# Side-chain swaps in a nanobody designed against DsrH

The target was the sulfur relay protein DsrH from Shewanella, and the binder was a 115-residue nanobody. Every structure and binding outcome described here was computed, and none was measured.

Target sequence: MILHLIQQSPNQDRALACCLPFVQNHDTIMLLGDSINALLLAEWQNRLQPLNVRMLTVDVQARGLTQRLSHCTQISYQEFVSLSLNHSKVISW

Starting nanobody: QLQLVESGGGLVQAGGSMRLSCAASRNYDAKESGWHRQAPGKQRELVAKIVNGTPEYADSVKGRFTISRDNTKNTVYLQMNSLKVEDTAVYYCAADDYADLRWYWGQGTQVTVSS

A model of the two together, with the target as the first chain:
Amino acid sequence: MILHLIQQSPNQDRALACCLPFVQNHDTIMLLGDSINALLLAEWQNRLQPLNVRMLTVDVQARGLTQRLSHCTQISYQEFVSLSLNHSKVISW
Amino acid sequence: QLQLVESGGGLVQAGGSMRLSCAASRNYDAKESGWHRQAPGKQRELVAKIVNGTPEYADSVKGRFTISRDNTKNTVYLQMNSLKVEDTAVYYCAADDYADLRWYWGQGTQVTVSS
């Protein structure tokens, strides 16, 4: 069970694209910072839809995306710490 | 650890209806719960999900399927109406658990729609 951390949008680097082939059913993708902008793009909405994706509420609010991403599962920083402690491995891409 | 168990699958004629149930092994509180499906030789796809009480549906099932959750029974339902042969798949329940935010899958239930 791996927690995959993605910190930049697909327009900035290839981290998310390189990550996807390695995501297994019990894994979690954590979108941090600018990477949440991926979900504004239809291609990435479709590719991420079957996967377990999380983001920080503070990152959404800081970018003015509260309405646009209201259907995405958002967590607090404290919940992110809990998530990381409950995965066997954390990989930053 | 949370266990999710699907029930209600089986064989149904095209145009028919079926309700799937996903029961949890204990009380839990989820930020996200939903139904996915996988047909033989195809990728797993989202069917429907509830995020903070708001349902969303895949385009292929809108207007035919309804997802709901009974919080008193810790059970998520998928009401499937106007079933088509292309709805044939193994249907999986999925949810996170509030306590650890880990993602859990059921074992799946087969739905077969005959013409």
């Amino acid at each position: 069970m791996i927690l995959h951390l993605i910190q930049q949008s697909p327009n900035q680097d290839r981290a998310l694209a390189c990550c996807l082939p390695f995501v297994q059913n019990h894994d979690t993708i954590m979108l941090l910072g600018d990477s949440i902008n991926a979900l504004l793009l239809a291609e990435w909405q479709n590719r991420l839809q079957p996967l377990n994706v999380r983001m920080l509420t503070v990152d959404v609010q800081a970018r003015g995306l509260t309405q646009r991403l209201s259907h995405c599962t958002q967590i607090s920083y404290q919940e992110f710490v809990s998530l990381s402690l409950n995965h066997s491995k954390v990989i930053s891409w | 650890q949370l266990q999710l168990v699907e029930s209600g699958g089986g064989l149904v004629q095209a145009g028919g209806s079926m309700r799937l149930s996903c029961a949890a092994s204990r009380n839990y509180d989820a930020k996200e719960s939903g139904w996915h499906r996988q047909a033989p030789g195809k990728q797993r796809e989202l069917v429907a999900k509830i995020v903070n009480g708001t349902p969303e549906y895949a385009d292929s099932v809108k207007g035919r399927f309804t997802i709901s959750r009974d919080n008193t029974k810790n059970t998520v339902y998928l009401q499937m109406n106007s079933l088509k042969v292309e709805d044939t798949a193994v249907y999986y329940c999925a949810a996170d658990d509030y306590a650890d935010l880990r993602w859990y899958w059921g074992q799946g239930t087969q739905v077969t729609v005959s013409s």

Residues are numbered sequentially along each chain, not by an antibody scheme. The starting design used all three binding loops, or CDRs. In CDR1, Lys31 and Glu32 formed salt bridges with the target's Glu79 and Arg54, respectively. CDR2 rested against target His71. CDR3 also paired with Arg54 and reached the target helix bearing Glu79, Leu83 and Asn86. From the framework, His36 and Leu46 lay against target Pro50 and Gln49, while Arg44 and Trp105 hydrogen-bonded to target Asn25.

Each mutant was made from the best design so far and compared with it, and only improvements were carried forward.

Mutant 1. Leu101→Trp and Trp103→Leu exchanged two CDR3 side chains. The leucine had touched target Glu79 and Leu83, and the tryptophan target Asn52. With both swaps in place, the nanobody was predicted to bind far more loosely. It had no reliable pose, so crowding at 101 and a gap at 103 were only possible explanations.

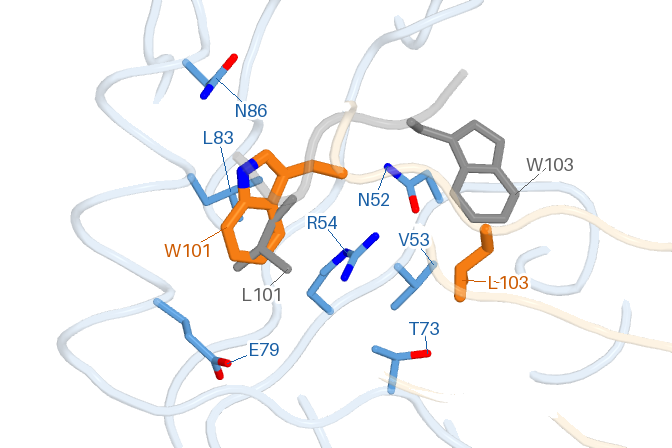
Leu101→Trp and Trp103→Leu near target Asn52, Glu79 and Leu83, with old side chains gray, new ones orange and target residues blue. Dashes in these pictures mark polar contacts in a single prediction; the text follows the consensus of the predictions, so the two can differ.

Mutant 2. Glu32→Arg in CDR1 came with Lys49→Arg in CDR2. The glutamate had paired with target Arg54 and hydrogen-bonded to Thr73, while the lysine grazed target His71. These swaps were predicted to be highly detrimental to binding. No dependable complex emerged, plausibly because a positive charge at 32 would repel Arg54, although the second swap may have contributed.

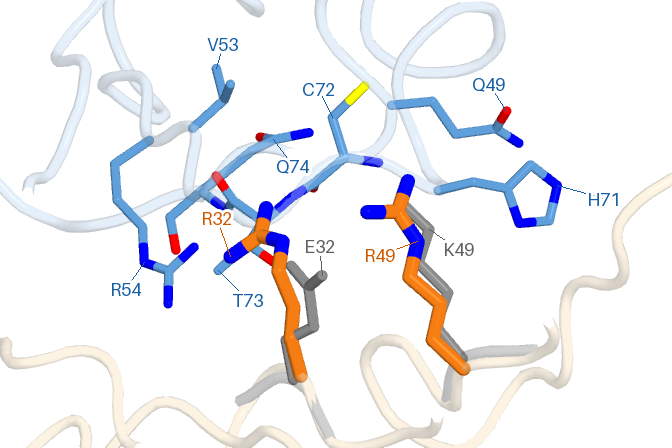
Glu32→Arg and Lys49→Arg, overlaid on the earlier pose, with target Arg54, His71 and Thr73.

Mutant 3. Arg102→His changed a CDR3 residue that lay against target Met1 and Asn86. This mutant was modelled as the weaker binder. Histidine kept both contacts and added a hydrogen bond to the Asn86 backbone, so the contacts alone did not explain the loss.

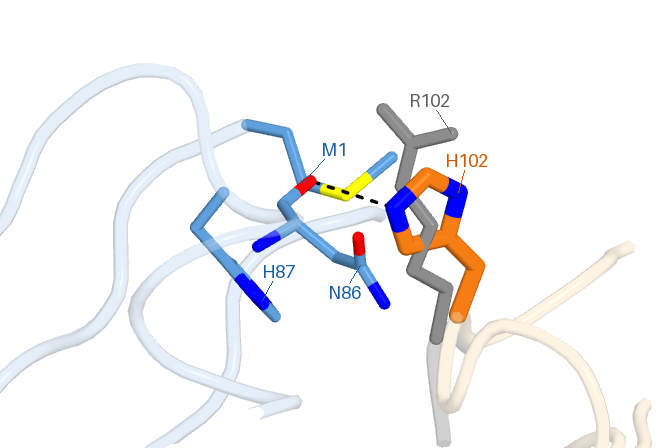
Arg102→His beside target Met1, Asn86 and His87.

Mutant 4. Arg102→Pro altered the same contact with target Met1 and Asn86. With proline, the nanobody was expected to bind much less strongly, and its placement became uncertain. Proline restricts the backbone and has little reach, so it may have distorted the loop.

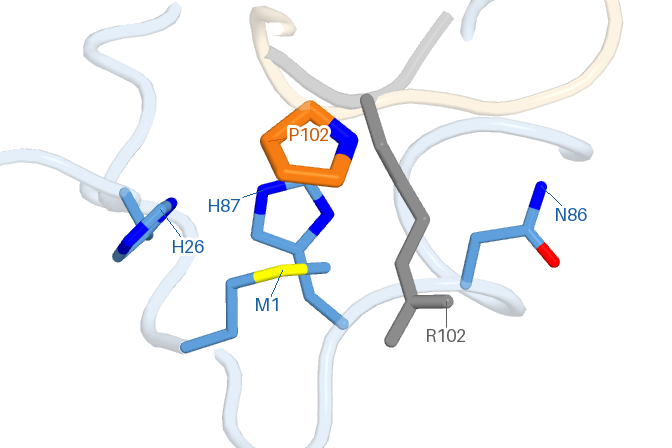
Arg102→Pro with target Met1, His26, Asn86 and His87.

Mutant 5. Asp96→Ser and Arg102→Thr replaced CDR3's salt bridge partner for target Arg54 and its neighbor of target Met1 and Asn86. Following these swaps, predicted binding was severely impaired, with no trustworthy pose. The lost charge, the shorter side chain at 102, or both could have been responsible.

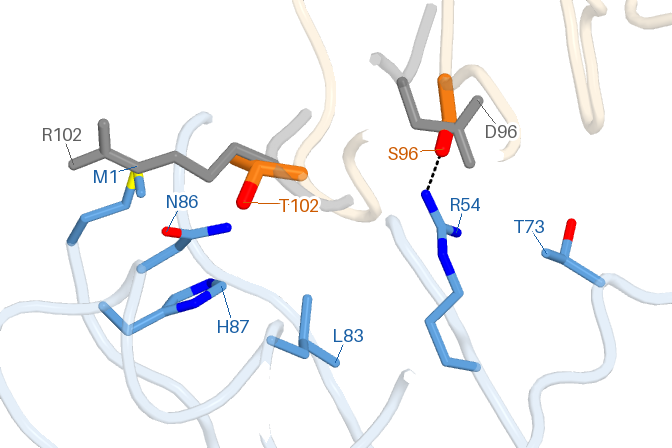
Asp96→Ser and Arg102→Thr with target Met1, Arg54 and Asn86.

Mutant 6. Glu56→Tyr changed a CDR2 residue resting on target His71. In brief, the predicted result was far better. Tyrosine still met His71 and added hydrogen bonds to target Ser70, including its backbone. A ring tipped with a hydroxyl probably suited this loop by supplying packing and polar contacts together. The swap was kept.

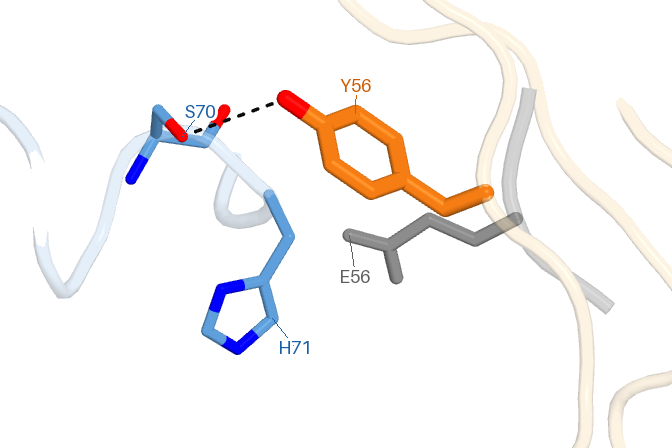
Glu56→Tyr beside target Ser70 and His71.

Mutant 7. Tyr56→Trp put a larger ring where tyrosine had engaged target Ser70 and His71. Once it was introduced, the nanobody was predicted to bind more loosely. Tryptophan touched target Gln49 and His71 but made no hydrogen bonds to Ser70, suggesting that extra surface could not replace the hydroxyl.

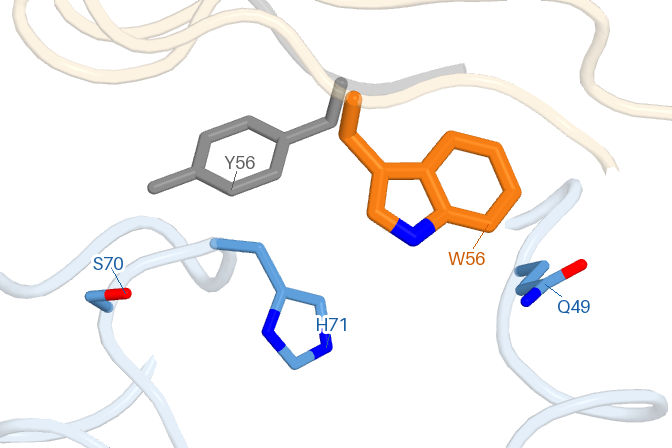
Tyr56→Trp with target Gln49, Ser70 and His71.

Mutant 8. Lys49→Leu and Tyr56→Val both fell in CDR2. The lysine by now hydrogen-bonded to the backbone of target His71, and the tyrosine held Ser70 and His71. The pair was predicted to be very harmful to binding and gave no reliable pose. Neither new side chain can form hydrogen bonds, which may have released this target loop.

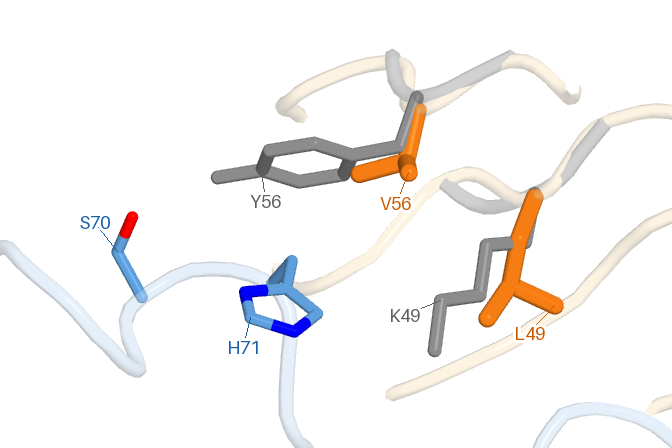
Lys49→Leu and Tyr56→Val, overlaid on the earlier pose, with target Ser70 and His71.

Mutant 9. Val51→Met lengthened a CDR2 residue touching target His71, and Asp96→Trp replaced a partner of target Arg54. Built from the best design so far, this mutant was computed to be much the weaker binder. It could not be placed with confidence. Trading a salt bridge for a bulky ring was a plausible cause, though methionine was not tested alone.

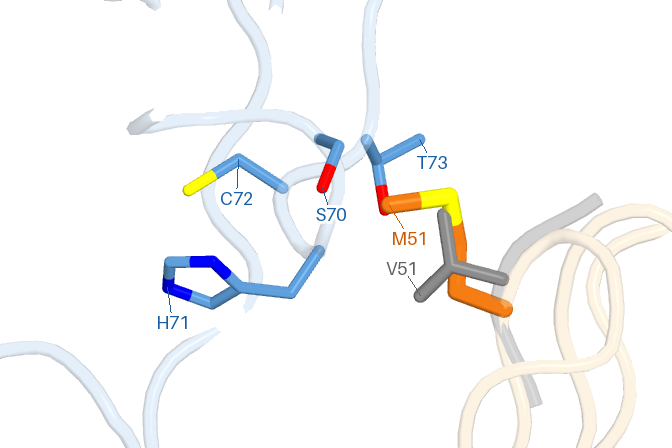
Val51→Met beside target Ser70, His71, Cys72 and Thr73.

Mutant 10. Ala30→Ser in CDR1 accompanied Tyr98→Ser in CDR3. The alanine had no consistent target contact, and the tyrosine only brushed target Glu79. With the two serines, the nanobody was expected to bind more strongly. Neither touched the target consistently, so the contacts left the gain unexplained. Both were carried forward.

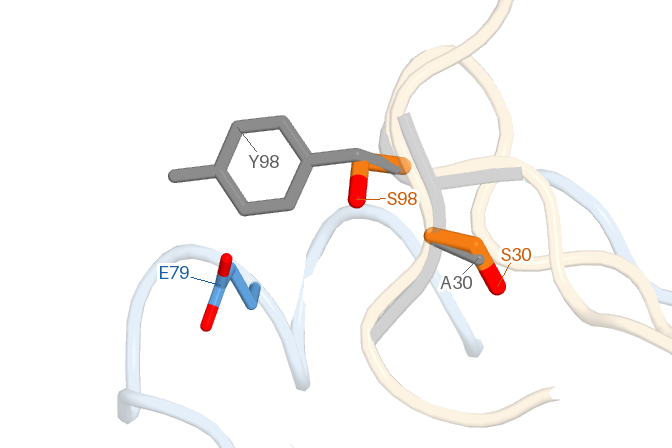
Ala30→Ser and Tyr98→Ser with target Glu79.

Mutant 11. Tyr56→Asn and Trp103→Tyr shrank two aromatic residues, the first on target Ser70 and His71, the second on target Asn52. The modelled complex showed impaired binding. Contacts with His71 and Asn52 survived, but the Ser70 hydrogen bonds vanished and the nanobody's Arg102 no longer rested on target Asn86. Either loss could have mattered.

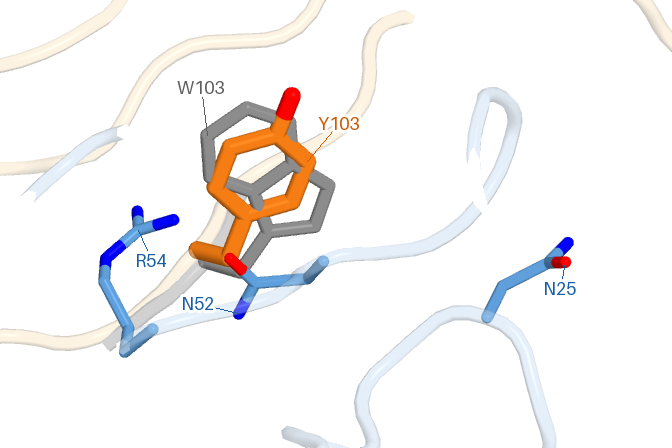
Trp103→Tyr with target Asn25, Asn52 and Arg54.

Mutant 12. Tyr56→His was paired with Leu101→Ile. The tyrosine had held target Ser70 and His71, and the leucine lay along target Glu79, Ser82 and Leu83. In a word, the prediction was worse. Histidine kept only His71, and isoleucine lost Ser82, so each may have lacked the reach of its predecessor.

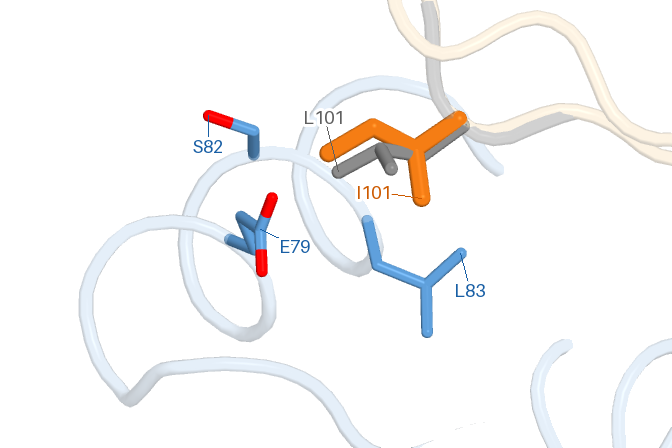
Leu101→Ile against target Glu79, Ser82 and Leu83.

Mutant 13. Leu101→Phe and Arg102→Leu changed adjacent CDR3 residues, one on target Glu79, Ser82 and Leu83, the other on target Met1 and Asn86. With both in place, the nanobody was predicted to bind more tightly. All those contacts remained, and Leu102 also reached target His87. Nearby, target His26 gained a hydrogen bond with the nanobody's Trp103 backbone and a contact with its Trp105. The hydrophobic pair seemed to seat the loop more snugly, and both swaps were kept.

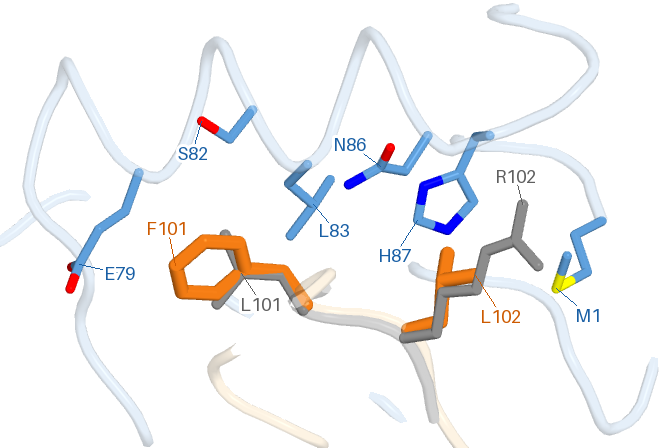
Leu101→Phe and Arg102→Leu with target Met1, Glu79, Ser82, Leu83, Asn86 and His87.

Mutant 14. Leu102→Arg restored the starting residue where leucine touched target Met1, Asn86 and His87, leaving Phe101 in place. This swap was predicted to be detrimental to binding. Arginine gained a hydrogen bond to the Asn86 backbone but lost His87. The comparison isolated a contribution from Leu102, probably through nonpolar packing, but did not establish whether Phe101 helped.

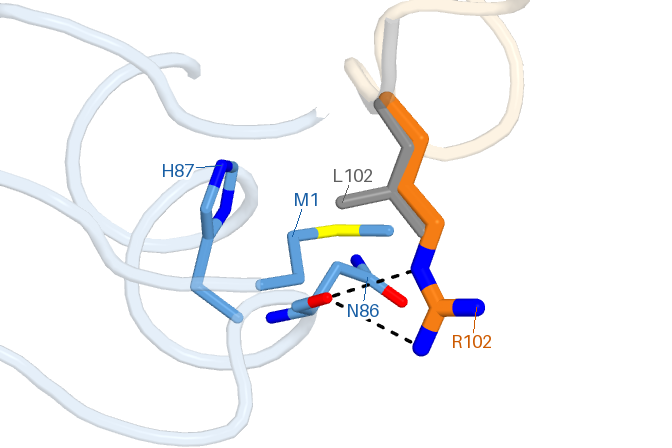
Leu102→Arg beside target Met1, Asn86 and His87.

Mutant 15. Glu32→Trp replaced the partner of target Arg54 and Thr73, and Phe101→Lys replaced the ring on target Glu79, Ser82 and Leu83. Beside the best design so far, this was by far the weaker predicted binder, and no credible pose was found. Losing a salt bridge and placing a charge near Leu83 could each have been costly.

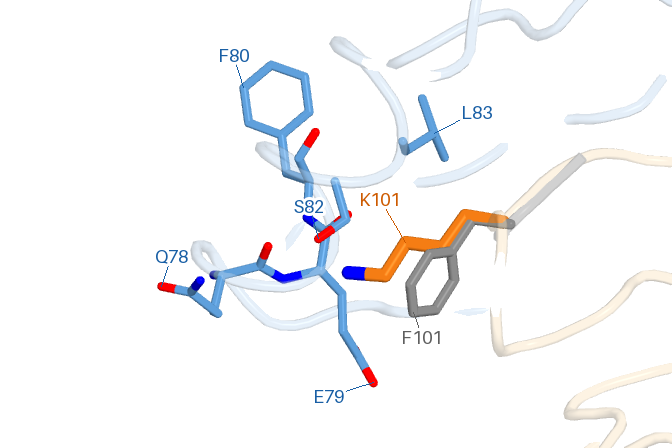
Phe101→Lys, overlaid on the earlier pose, with target Glu79, Ser82 and Leu83.

Mutant 16. Leu102→Ser put a small polar residue where leucine met target Met1, Asn86 and His87. With serine, the nanobody was expected to bind far less strongly. Serine merely grazed Asn86, while the nanobody's Trp103 lost its bond to target His26 and its Trp105 stopped resting on target Asn25. Leucine's bulk therefore seemed to support the neighboring contacts too.

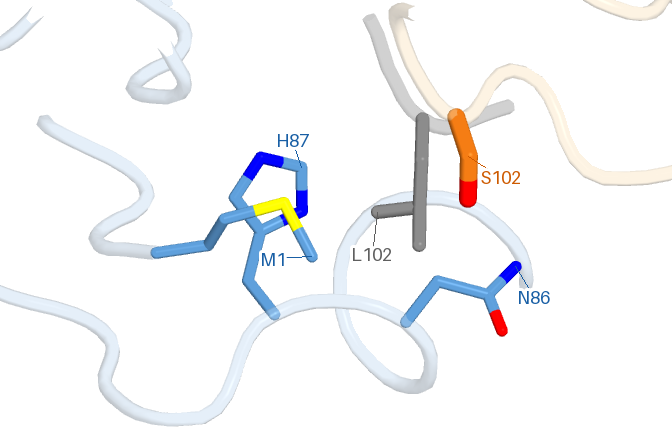
Leu102→Ser beside target Met1, Asn86 and His87.

Mutant 17. Asp96→Ser and Asp100→Ser replaced two CDR3 acids. The first had paired with target Arg54, and the second had hydrogen-bonded through its backbone to target Asn86. Following the swaps, computed binding was greatly impaired. Ser100 kept its bond and leaned on Asn86, but Ser96 scarcely reached Arg54. Hydrogen bonds from nanobody Tyr56 to the target's Ser70 backbone and from Trp103 to target His26 also disappeared. The broken salt bridge was the likelier cause, though it was not isolated.

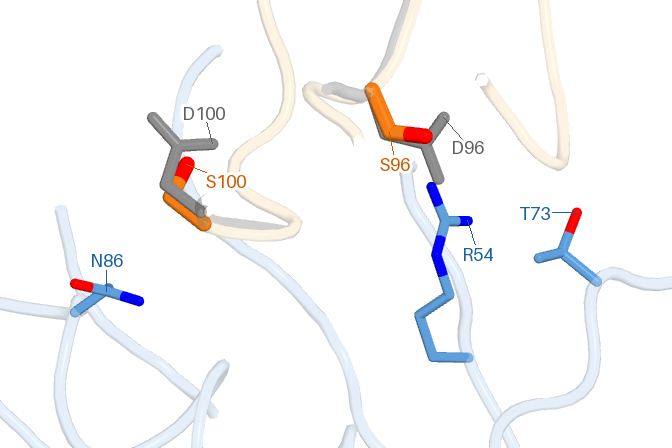
Asp96→Ser and Asp100→Ser with target Arg54, Thr73 and Asn86.

Mutant 18. Tyr56→Asn changed the contact with target Ser70 and His71, and Asp100→Tyr changed the residue whose backbone bonded to target Asn86. The predicted verdict, put simply, was worse. Tyr100 kept that bond and added packing against Asn86, but Asn56 held only His71, and nanobody Trp105 lost target His26. Any gain at 100 apparently failed to offset these losses.

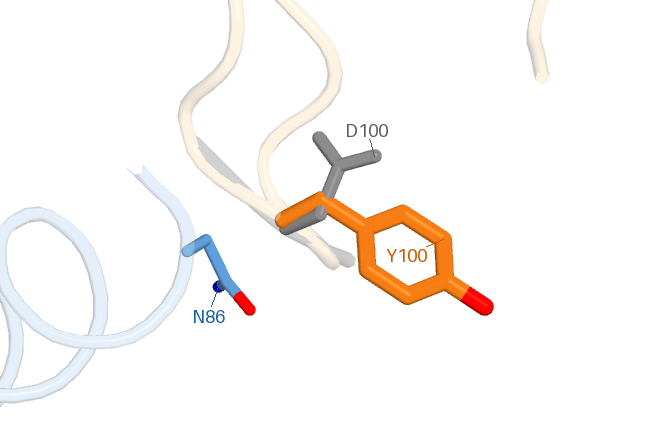
Asp100→Tyr beside target Asn86.

The best design overall was mutant 13, which carried Ala30→Ser, Glu56→Tyr, Tyr98→Ser, Leu101→Phe and Arg102→Leu. Its predicted binding ranked far above that of the start, and its interface was modelled with confidence.

Final nanobody: QLQLVESGGGLVQAGGSMRLSCAASRNYDSKESGWHRQAPGKQRELVAKIVNGTPYYADSVKGRFTISRDNTKNTVYLQMNSLKVEDTAVYYCAADDSADFLWYWGQGTQVTVSS

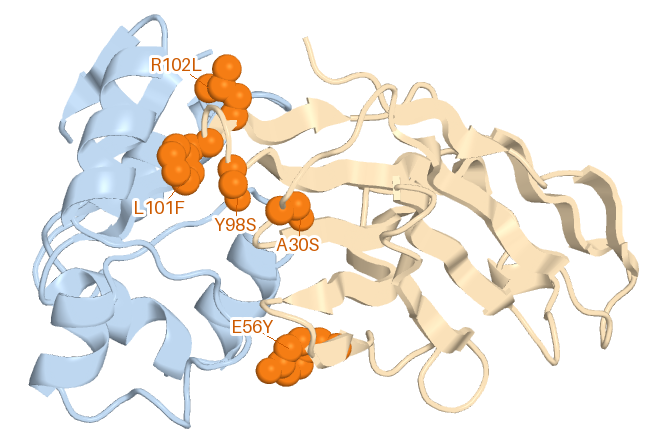
The whole final complex, with the target pale blue, the nanobody pale orange and side chains that differ from the start as orange spheres.

Against this face of DsrH, the predictions most clearly favored tyrosine at binder position 56, to pack against target His71 and hydrogen-bond to Ser70, and leucine at 102, to sit among target Met1, Asn86 and His87. They also favored acids at 32 and 96 to pair with target Arg54, a hydrophobic residue such as phenylalanine at 101 against the helix, and tryptophan at 103, although that evidence came from paired swaps. Serines at 30 and 98 were favored together without a clear reason. The nanobody's Lys49 and Val51 helped hold target His71 in the model, while its Lys31 and framework contacts persisted untested.

The predictions disfavored every mutant that removed either acid facing Arg54 or gave up the Ser70 hydrogen bonds, and they strongly disfavored proline or serine at 102. At that position, an added hydrogen bond appeared to be worth less than a well-fitting nonpolar side chain.